Designing a nanobody against a predicted N-acetyltransferase

The target is a protein annotated as a predicted N-acetyltransferase, a member of a class of enzymes that move an acetyl group onto an amine. The sequence used here may be one domain of it. The binder is a nanobody, a single antibody domain that grips its target mainly through three loops.

Target sequence: MTNTFNIVEVRNSTDLEDTLKLFLKYVEYAGSLGINLAFQDISKELESMPGKYSPPTGELLLARDSTTGKPLACVGLRPLEGSYCEMKRLYVCEEARGLGLGTAMVKKIMEAGKSLGYKQIRLDTVPIMNDAVELYKKCGFETISAYYDTPLENTIFLGCQL
Starting binder sequence: DVQLVESGGGSVQAGGSLRLSCAASGKLRITYVIGWFRQAPGKEREGVAAGLPRFDLLYYADSVKGRFTVSLDNAENTVYLQMNSLKPEDTALYYCAARDIGYGFLQGFKGFAYWGQGTQVTVSS

In silico complex, binder last:
Amino acid sequence: MTNTFNIVEVRNSTDLEDTLKLFLKYVEYAGSLGINLAFQDISKELESMPGKYSPPTGELLLARDSTTGKPLACVGLRPLEGSYCEMKRLYVCEEARGLGLGTAMVKKIMEAGKSLGYKQIRLDTVPIMNDAVELYKKCGFETISAYYDTPLENTIFLGCQL
Amino acid sequence: DVQLVESGGGSVQAGGSLRLSCAASGKLRITYVIGWFRQAPGKEREGVAAGLPRFDLLYYADSVKGRFTVSLDNAENTVYLQMNSLKPEDTALYYCAARDIGYGFLQGFKGFAYWGQGTQVTVSS
Repeated sequence: MTNTFNIVEVRNSTDLEDTLKLFLKYVEYAGSLGINLAFQDISKELESMPGKYSPPTGELLLARDSTTGKPLACVGLRPLEGSYCEMKRLYVCEEARGLGLGTAMVKKIMEAGKSLGYKQIRLDTVPIMNDAVELYKKCGFETISAYYDTPLENTIFLGCQL
Repeated sequence: DVQLVESGGGSVQAGGSLRLSCAASGKLRITYVIGWFRQAPGKEREGVAAGLPRFDLLYYADSVKGRFTVSLDNAENTVYLQMNSLKPEDTALYYCAARDIGYGFLQGFKGFAYWGQGTQVTVSS
């Protein structure tokens, strides 16, 4: 069976540049919905990439089309306090939807979190930005209490034991 | 955080070219959305081009598309507006502006926080 996409750990400048462009698409999508990501220090995050997503405490994943090499999706993992980590910036290009790529990215970043020794992976999501809550729940995430203050109304916090 | 100074304006015949410069005195972060604006006498200021020059993610007003190009010189911390095939209706005071990316970079021409003083472009028939 041939995979339609390959997921790689971001370790070189070409992969980092392509991942940064996907992060920019994530920011543009949020902006089109009226969401200002300044409260998350998005400018500093983008300027310092791979930043907190760097080994040995973080991870940054990029998916490429197996045939063309085109960047299709990204996701990051960064440390929280204690033995917890956070999944951030899951983005799947529109042309790549329907290929199971979102699920594959979430499962791969969870595997990375476990391999790095984290005991719980967390995320937050706003339903208007994406409808991935059912995907996260199928991957083993459950609703949890807020783990930080956010100005975004209706934010859902999810966590999963690793 | 950043101060912007435009230069390169002047007078030119229709069909000619000019290159405007926008020099920054502070750090031009890769997350600054850079815009060029213009204001003709008696008209409201309008957006000409905006986006992220470092990534070649740029948007141009229909009236200048194909004729104007934005570029960046990281070594000199300078953004350029190359204006080709100039027309009399391009006559205006041209401004460079910047804002943070927080709302994305294709959200129109609103929210710009840092402005230059402008440089005059005059295109004669």

Residues are numbered sequentially along each chain, not by an antibody scheme. The site is built largely from helices, joined by a short loop around the target's Asn36 and Leu37. Greasy residues (Leu20, Leu24, Val27, Ile42, Leu46) lie among acidic ones (Glu17, Glu28, Glu47), with two lysines, Lys21 and Lys25, close by. In the modelled starting complex, the binder's Arg29 and Arg54 formed salt bridges with the target's Glu47 and Glu17, while Phe55, Leu57 and Phe105 rested on Leu24. The structures and all the effects on binding described here were computed by a prediction model; none was measured at the bench. Each variant below was built on the best design so far and compared with it.

The first variant carried phenylalanine 105 to tryptophan, in the third loop. The substitution was predicted to enhance affinity for the target, and it became the best design so far. Phe105 had lain against the target's Leu24 and Glu28. Trp105 kept both contacts, and its side chain added a hydrogen bond to the backbone of Leu24, while its own backbone bonded to Glu28. A likely reason is that tryptophan offers a large aromatic surface and can also hydrogen bond through its side chain, which phenylalanine cannot. The binder's Thr31 lost its contacts with Glu47 in the exchange.

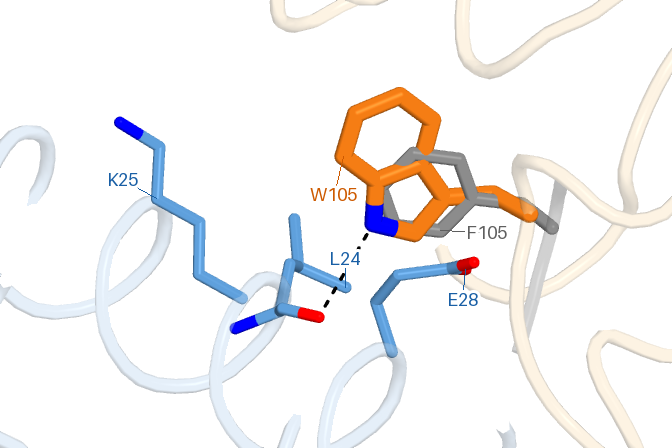
Phenylalanine 105 to tryptophan, with the old side chain in gray, the new one in orange and the target's Leu24, Lys25 and Glu28 in blue. Dashes in these pictures mark polar contacts in a single prediction; some don't hold up in repeat predictions, and the text doesn't count them.

The next variant carried leucine 57 to aspartate, in the second loop. In silico, its affinity declined relative to the best design so far, which was kept. Leu57 had rested on the target's Leu24, whereas Asp57 made no lasting contact with the target. Trp105 also lost its side-chain hydrogen bond to the backbone of Leu24. The probable cause is polarity: a charged carboxylate is a poor partner for a greasy leucine.

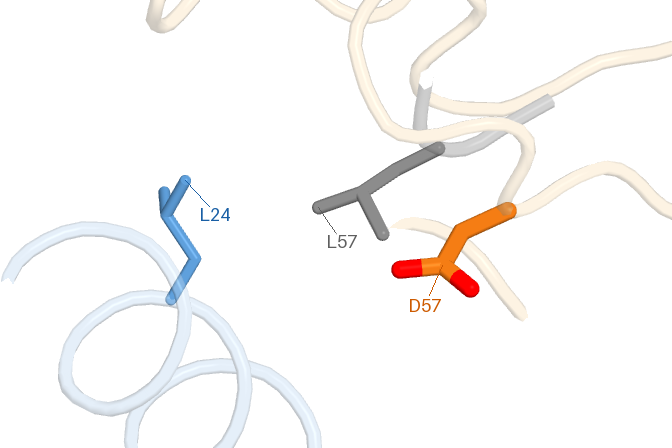
Leucine 57 to aspartate, drawn with the target's Leu24.

Attention then moved to the third loop, with tyrosine 103 to asparagine. Swapping in asparagine was predicted to leave a weaker binder of the target, so the change was not carried forward. Tyr103 had lain across the target's Gly31, Gly34, Ile35 and Asn36, and Asn103 did no more than graze Asn36. The simplest inference is one of size, since asparagine is much smaller than tyrosine and has no aromatic ring to spread over this stretch.

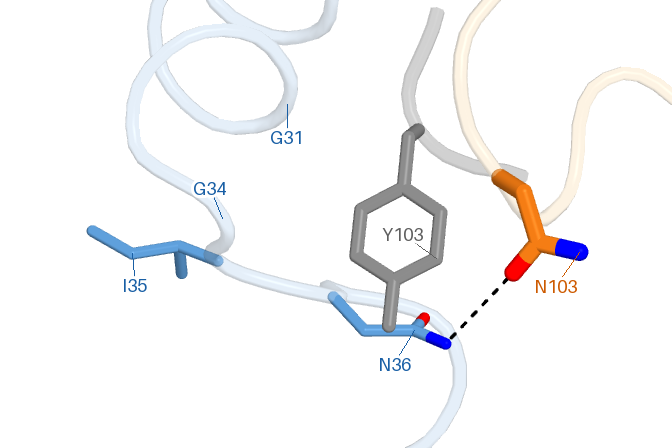
Tyrosine 103 to asparagine, drawn with the target's Gly31, Gly34, Ile35 and Asn36.

Leucine 52 to tryptophan was a change in the second loop. For this variant, binding to the target probably improves according to the model, and it replaced the best design so far. Both Leu52 and Trp52 rested on the target's Leu24, so the named contact did not change. Around it, Arg29 gained a hydrogen bond to Ser43 and Leu57 came to rest on Lys25 as well, while Tyr103 lost its contacts with Gly31 and Ile35. The larger aromatic surface of tryptophan may cover Leu24 more fully, although the contacts alone do not prove it.

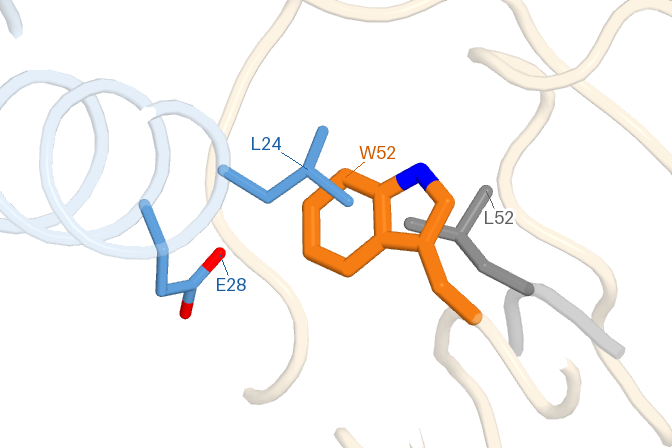
Leucine 52 to tryptophan, drawn with the target's Leu24 and Glu28.

Glycine 102 to serine placed a small polar side chain in the third loop. The substitution was predicted to be roughly neutral with respect to affinity for the target, and the best design so far stayed in place. Gly102 had only skimmed Asn36, Leu37 and Ala38. Ser102 sat against Ala38 and formed a hydrogen bond with Ser43. Meanwhile Arg29 and Thr31 both lost their own hydrogen bonds to Ser43, so the new contact may simply have been paid for by the old ones.

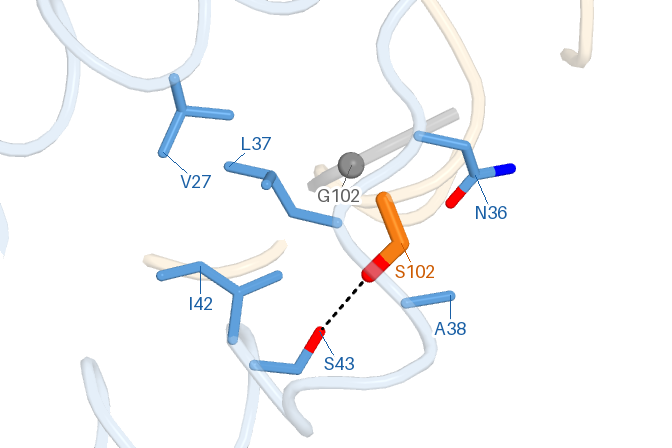
Glycine 102 to serine, drawn with the target's Val27, Asn36, Leu37, Ala38, Ile42 and Ser43.

The same position was tested with glycine 102 to asparagine. In silico, this variant's affinity was about on par with the best design so far, which again was kept. Asn102 rested on the target's Ala38 and hydrogen bonded to Asn36, but that bond came from the binder's backbone, not from the new side chain. Arg29 lost its bond to Ser43, and Ile30 and Thr31 lost their backbone bonds to Glu47. As with serine, gains at the site were probably offset by losses in the first loop.

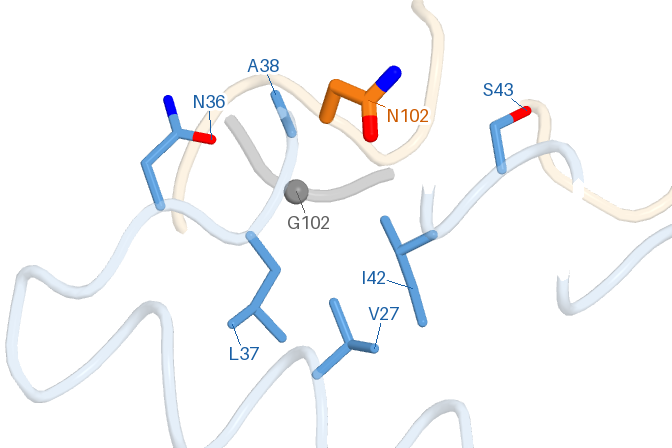
Glycine 102 to asparagine, drawn with the target's Val27, Asn36, Leu37, Ala38, Ile42 and Ser43.

Two changes were then made together: leucine 57 to tyrosine, in the second loop, and aspartate 100 to serine, in the third. Swapping in the pair was predicted to leave a far weaker binder of the target, and neither change was kept. Leu57 had touched Lys21, Leu24 and Lys25. Tyr57 kept the two lysines and gained a hydrogen bond to Glu28, but lost Leu24. Asp100 had hydrogen bonded to Ser43, and Ser100 made no lasting contact. Either loss could have contributed, and the pair does not show which mattered more.

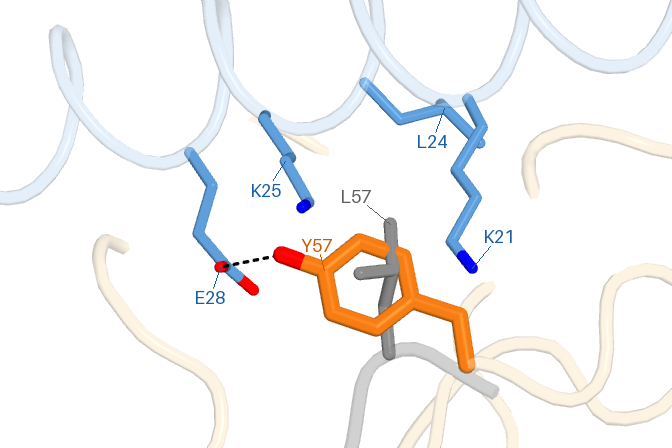
Leucine 57 to tyrosine, drawn with the target's Lys21, Leu24, Lys25 and Glu28.

Isoleucine 30 to lysine was a change in the first loop. For this variant, binding to the target probably deteriorates, and by a large margin in the model, so the best design so far was unchanged. Ile30 had rested on Glu47 and bonded to it through its backbone. Lys30 had only glancing contact with Leu20, Leu46 and Glu47. A positive charge near Glu47 might look attractive, but no salt bridge appeared in the model. A charged side chain is probably less at home than isoleucine beside the two leucines.

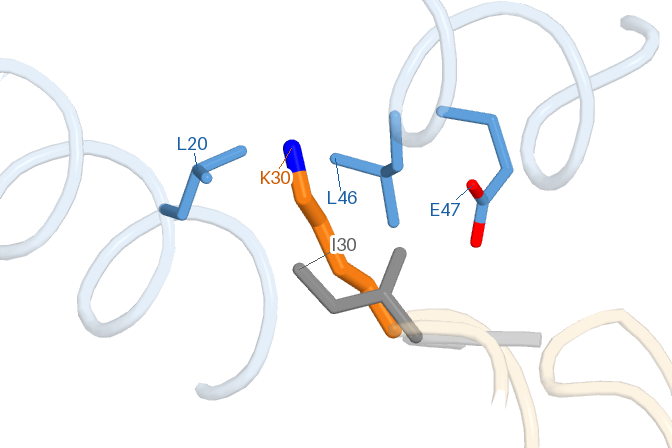
Isoleucine 30 to lysine, drawn with the target's Leu20, Leu46 and Glu47.

Leucine 57 to asparagine returned to the second loop. The substitution was predicted to reduce affinity for the target greatly, and it was not carried forward. Leu57 had been in contact with Lys21, Leu24 and Lys25. With Asn57, the model did not settle on a trustworthy placement of the binder, so its new contacts cannot be read. A polar amide is a poor substitute for leucine's greasy side chain against Leu24, which may be part of the explanation.

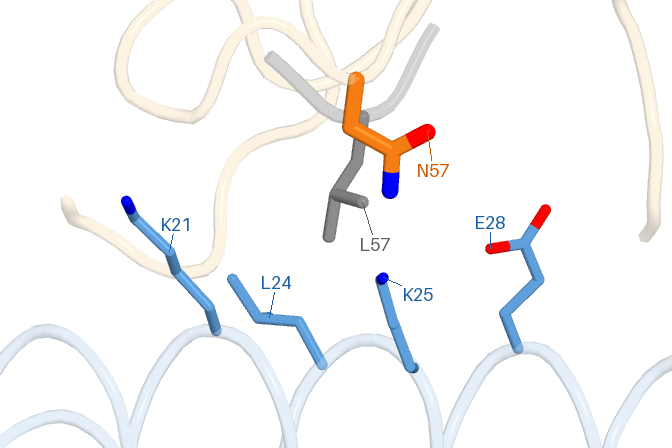
Leucine 57 to asparagine, drawn with the target's Lys21, Leu24, Lys25 and Glu28.

Another pair followed in the third loop: glycine 104 to asparagine and leucine 106 to phenylalanine. In silico, the double variant's affinity declined sharply relative to the best design so far, which was retained. Gly104 had only brushed Glu28 and Gly31, and Asn104 held no steady contact. Leu106 had rested on Glu28 and bonded to it through its backbone; Phe106 kept the packing but lost the bond. That loss may have weakened the fit, but the two changes cannot be separated.

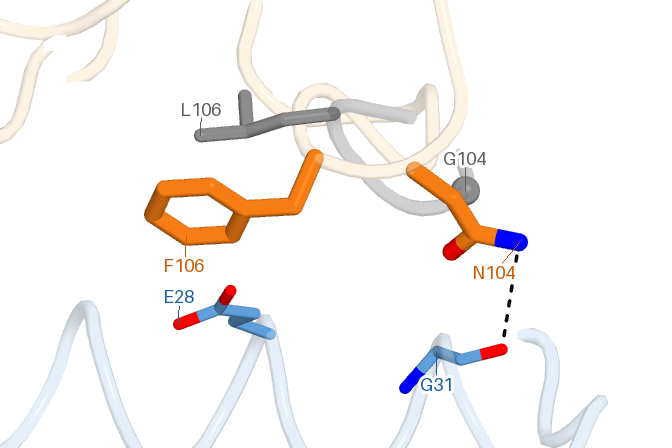
Leucine 106 to phenylalanine and glycine 104 to asparagine, drawn with the target's Glu28 and Gly31.

Glycine 102 to isoleucine tested a greasy side chain where serine and asparagine had already been tried. Swapping in isoleucine was predicted to leave a much weaker binder of the target, and the glycine stayed. Ile102 did gain contacts, resting on Ala38 and Ile42. Elsewhere, however, Arg29 lost both its packing on Glu47 and its hydrogen bond to Ser43. Isoleucine is bulkier than serine or asparagine, and may have disturbed the surrounding contacts more than its own could repay.

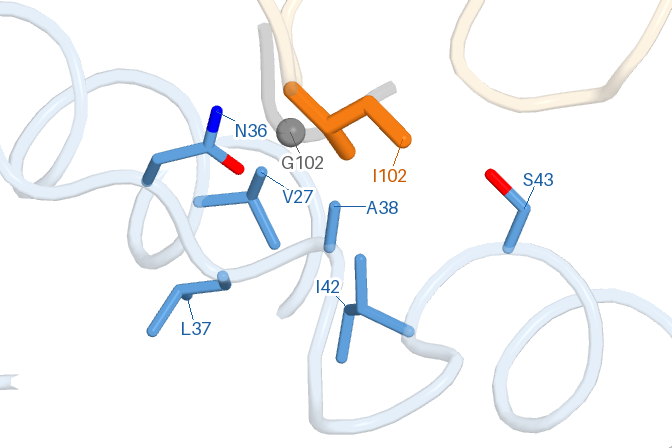
Glycine 102 to isoleucine, drawn with the target's Val27, Asn36, Leu37, Ala38, Ile42 and Ser43.

Next came aspartate 100 to asparagine together with isoleucine 101 to tryptophan, neighbors in the third loop. For this double variant, binding to the target probably deteriorates, again by a large margin in the model, and neither change was kept. Asp100 had hydrogen bonded to Ser43, and Ile101 had rested on Val27 and Ser43. The model gave no reliable placement for the variant, so no new contacts can be compared. Tryptophan is far larger than isoleucine and may not have fitted, but the loss of aspartate's charge could also have played a part.

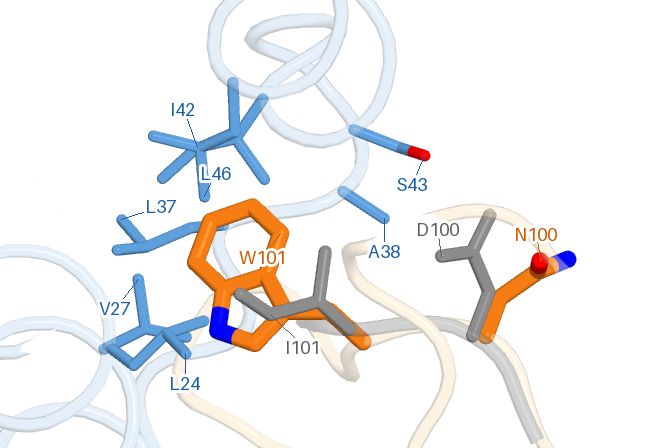
Isoleucine 101 to tryptophan and aspartate 100 to asparagine, with the variant laid onto the earlier design's pose beside the target's Leu24, Val27, Leu37, Ala38, Ile42, Ser43 and Leu46.

Leucine 106 to tyrosine was tested alone. The substitution was predicted to reduce affinity for the target greatly, and the best design so far was kept. Leu106 had rested on Glu28 and held it with a backbone hydrogen bond. Tyr106 lost that bond and hardly met Glu28 at all, although Trp52 moved into contact with the same glutamate. The bulk of the aromatic ring is a plausible cause, and it would also fit the poor prediction for the pair that contained phenylalanine here.

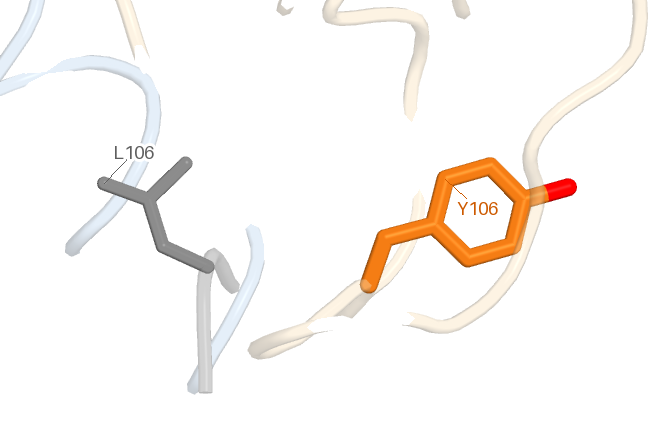
Leucine 106 to tyrosine, with the old binder laid onto the new pose; no target residue is close enough to be drawn.

Phenylalanine 55 to aspartate, in the second loop, was combined with isoleucine 101 to serine, in the third. In silico, this variant's affinity declined severely relative to the best design so far, which was not replaced. Phe55 had spread over Glu17, Leu20, Lys21 and Leu24, with a backbone hydrogen bond to Lys21, and Ile101 had rested on Val27 and Ser43. No dependable placement emerged for the variant. Both changes put a polar side chain where a greasy one had been, a likely handicap, though their shares cannot be told apart.

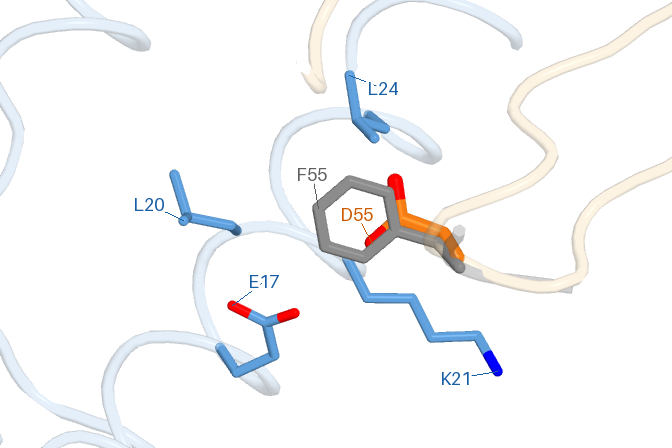
Phenylalanine 55 to aspartate, with the variant laid onto the earlier design's pose beside the target's Glu17, Leu20, Lys21 and Leu24.

Isoleucine 101 to valine was paired with glycine 102 to serine. Swapping in both was predicted to leave a stronger binder of the target, and the two changes were carried forward together. Val101 gave up Val27, kept Ser43 and gained Leu46. Ser102 rested on Ala38 and hydrogen bonded to Ser43, as it had when tested alone. Ile30 also came to rest on Leu20, Leu24 and Leu46. Because serine alone had been about neutral on the same background, the predicted gain seems to need the valine, whose slightly smaller side chain may settle better. Valine alone was not tested.

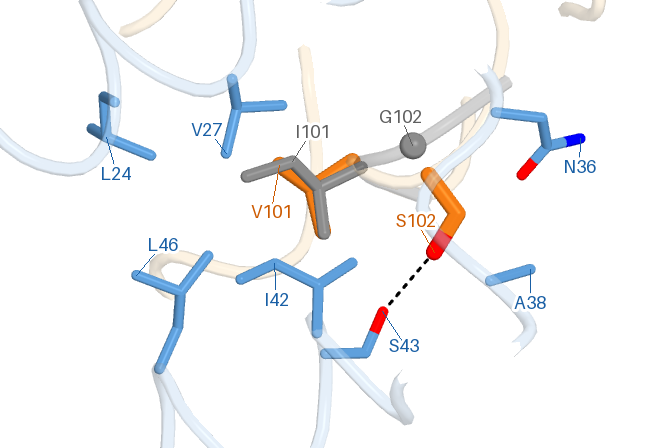
Isoleucine 101 to valine and glycine 102 to serine, drawn with the target's Leu24, Val27, Asn36, Ala38, Ile42, Ser43 and Leu46.

Phenylalanine 55 to valine revisited the second loop. For this variant, binding to the target probably deteriorates, so the phenylalanine was kept. Val55 still touched Glu17 and Lys21 and preserved the backbone hydrogen bond to Lys21, but it no longer reached Leu20 or Leu24. Ile30 lost its contact with Leu20 as well. The likely reason is size, since valine has much less greasy surface than phenylalanine to offer the two leucines.

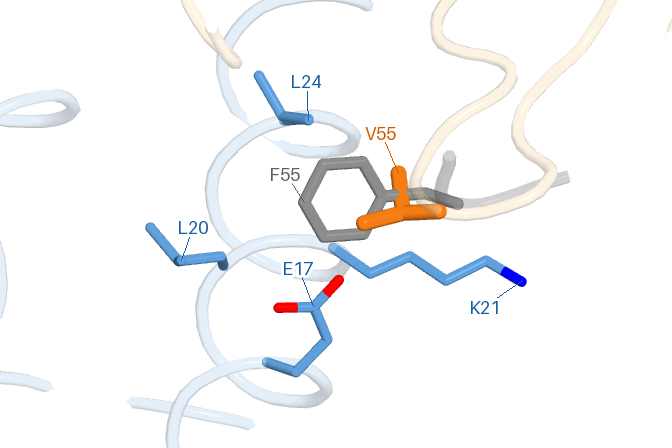
Phenylalanine 55 to valine, drawn with the target's Glu17, Leu20, Lys21 and Leu24.

Phenylalanine 55 to isoleucine was made together with arginine 99 to valine, in the third loop. The double substitution was predicted to reduce affinity for the target greatly, and neither change was kept. Ile55 held Lys21 and Leu24 but lost Glu17, Leu20 and the backbone bond to Lys21. Arg99 had formed a salt bridge with Glu28, and Val99 made no steady contact. The salt bridges of Arg29 and Arg54 disappeared too. Losing so many charge pairs probably hurt, but the pair does not isolate either change.

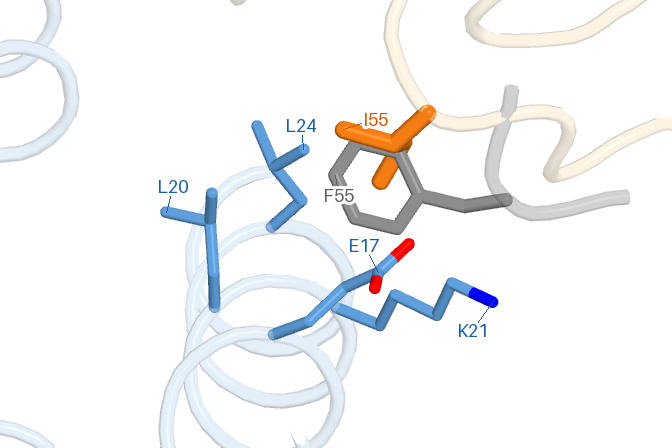
Phenylalanine 55 to isoleucine, drawn with the target's Glu17, Leu20, Lys21 and Leu24.

The best design overall was therefore the one carrying leucine 52 to tryptophan, isoleucine 101 to valine, glycine 102 to serine and phenylalanine 105 to tryptophan. It was predicted to bind far more strongly than the starting design, and the model placed it with confidence.

Final binder sequence: DVQLVESGGGSVQAGGSLRLSCAASGKLRITYVIGWFRQAPGKEREGVAAGWPRFDLLYYADSVKGRFTVSLDNAENTVYLQMNSLKPEDTALYYCAARDVSYGWLQGFKGFAYWGQGTQVTVSS

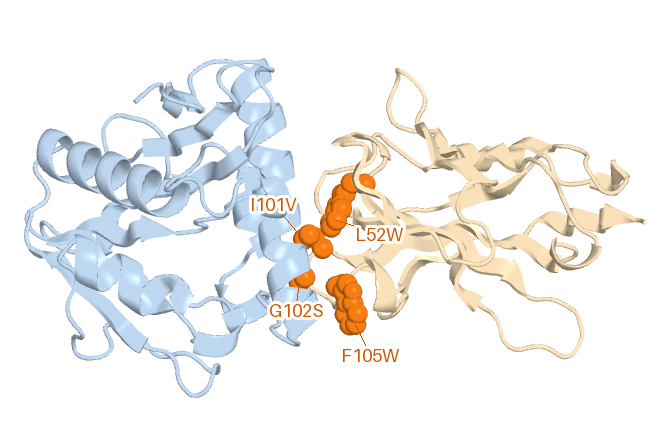
The whole final complex, with the target in pale blue, the binder in pale orange and the side chains that differ from the start shown as orange spheres.

What, then, does this target want from a binder? The predictions favor a greasy, partly aromatic surface over the target's Leu20 and Leu24, framed by charge pairs. In the second loop, tryptophan suited position 52, and phenylalanine at 55 fared better than valine; the poor results for aspartate and isoleucine there came with second changes. Position 57 favored leucine: aspartate and asparagine each fared worse alone, as did tyrosine in a pair. In the first loop, isoleucine at 30 was preferred to lysine.

In the third loop, the predictions favored tryptophan at 105, leucine at 106 and, when it was tested early on, tyrosine rather than asparagine at 103. Position 102 accepted small or modest polar side chains but not isoleucine. Valine at 101 looked promising beside serine at 102, while tryptophan and serine at 101 appeared only in failing pairs. Arg29, Arg54 and Arg99 faced Glu47, Glu17 and Glu28 in the final model, and keeping these opposite charges seems prudent, although only Arg99 was changed, and never alone. The same caution applies to Asp100 and its hydrogen bond to Ser43. Above all, the predictions advise against placing polar or charged groups where leucine, isoleucine or phenylalanine meets the greasy patch, and against judging a change only by the contacts it adds, because isoleucine at 102 gained contacts and was still predicted to bind far less well.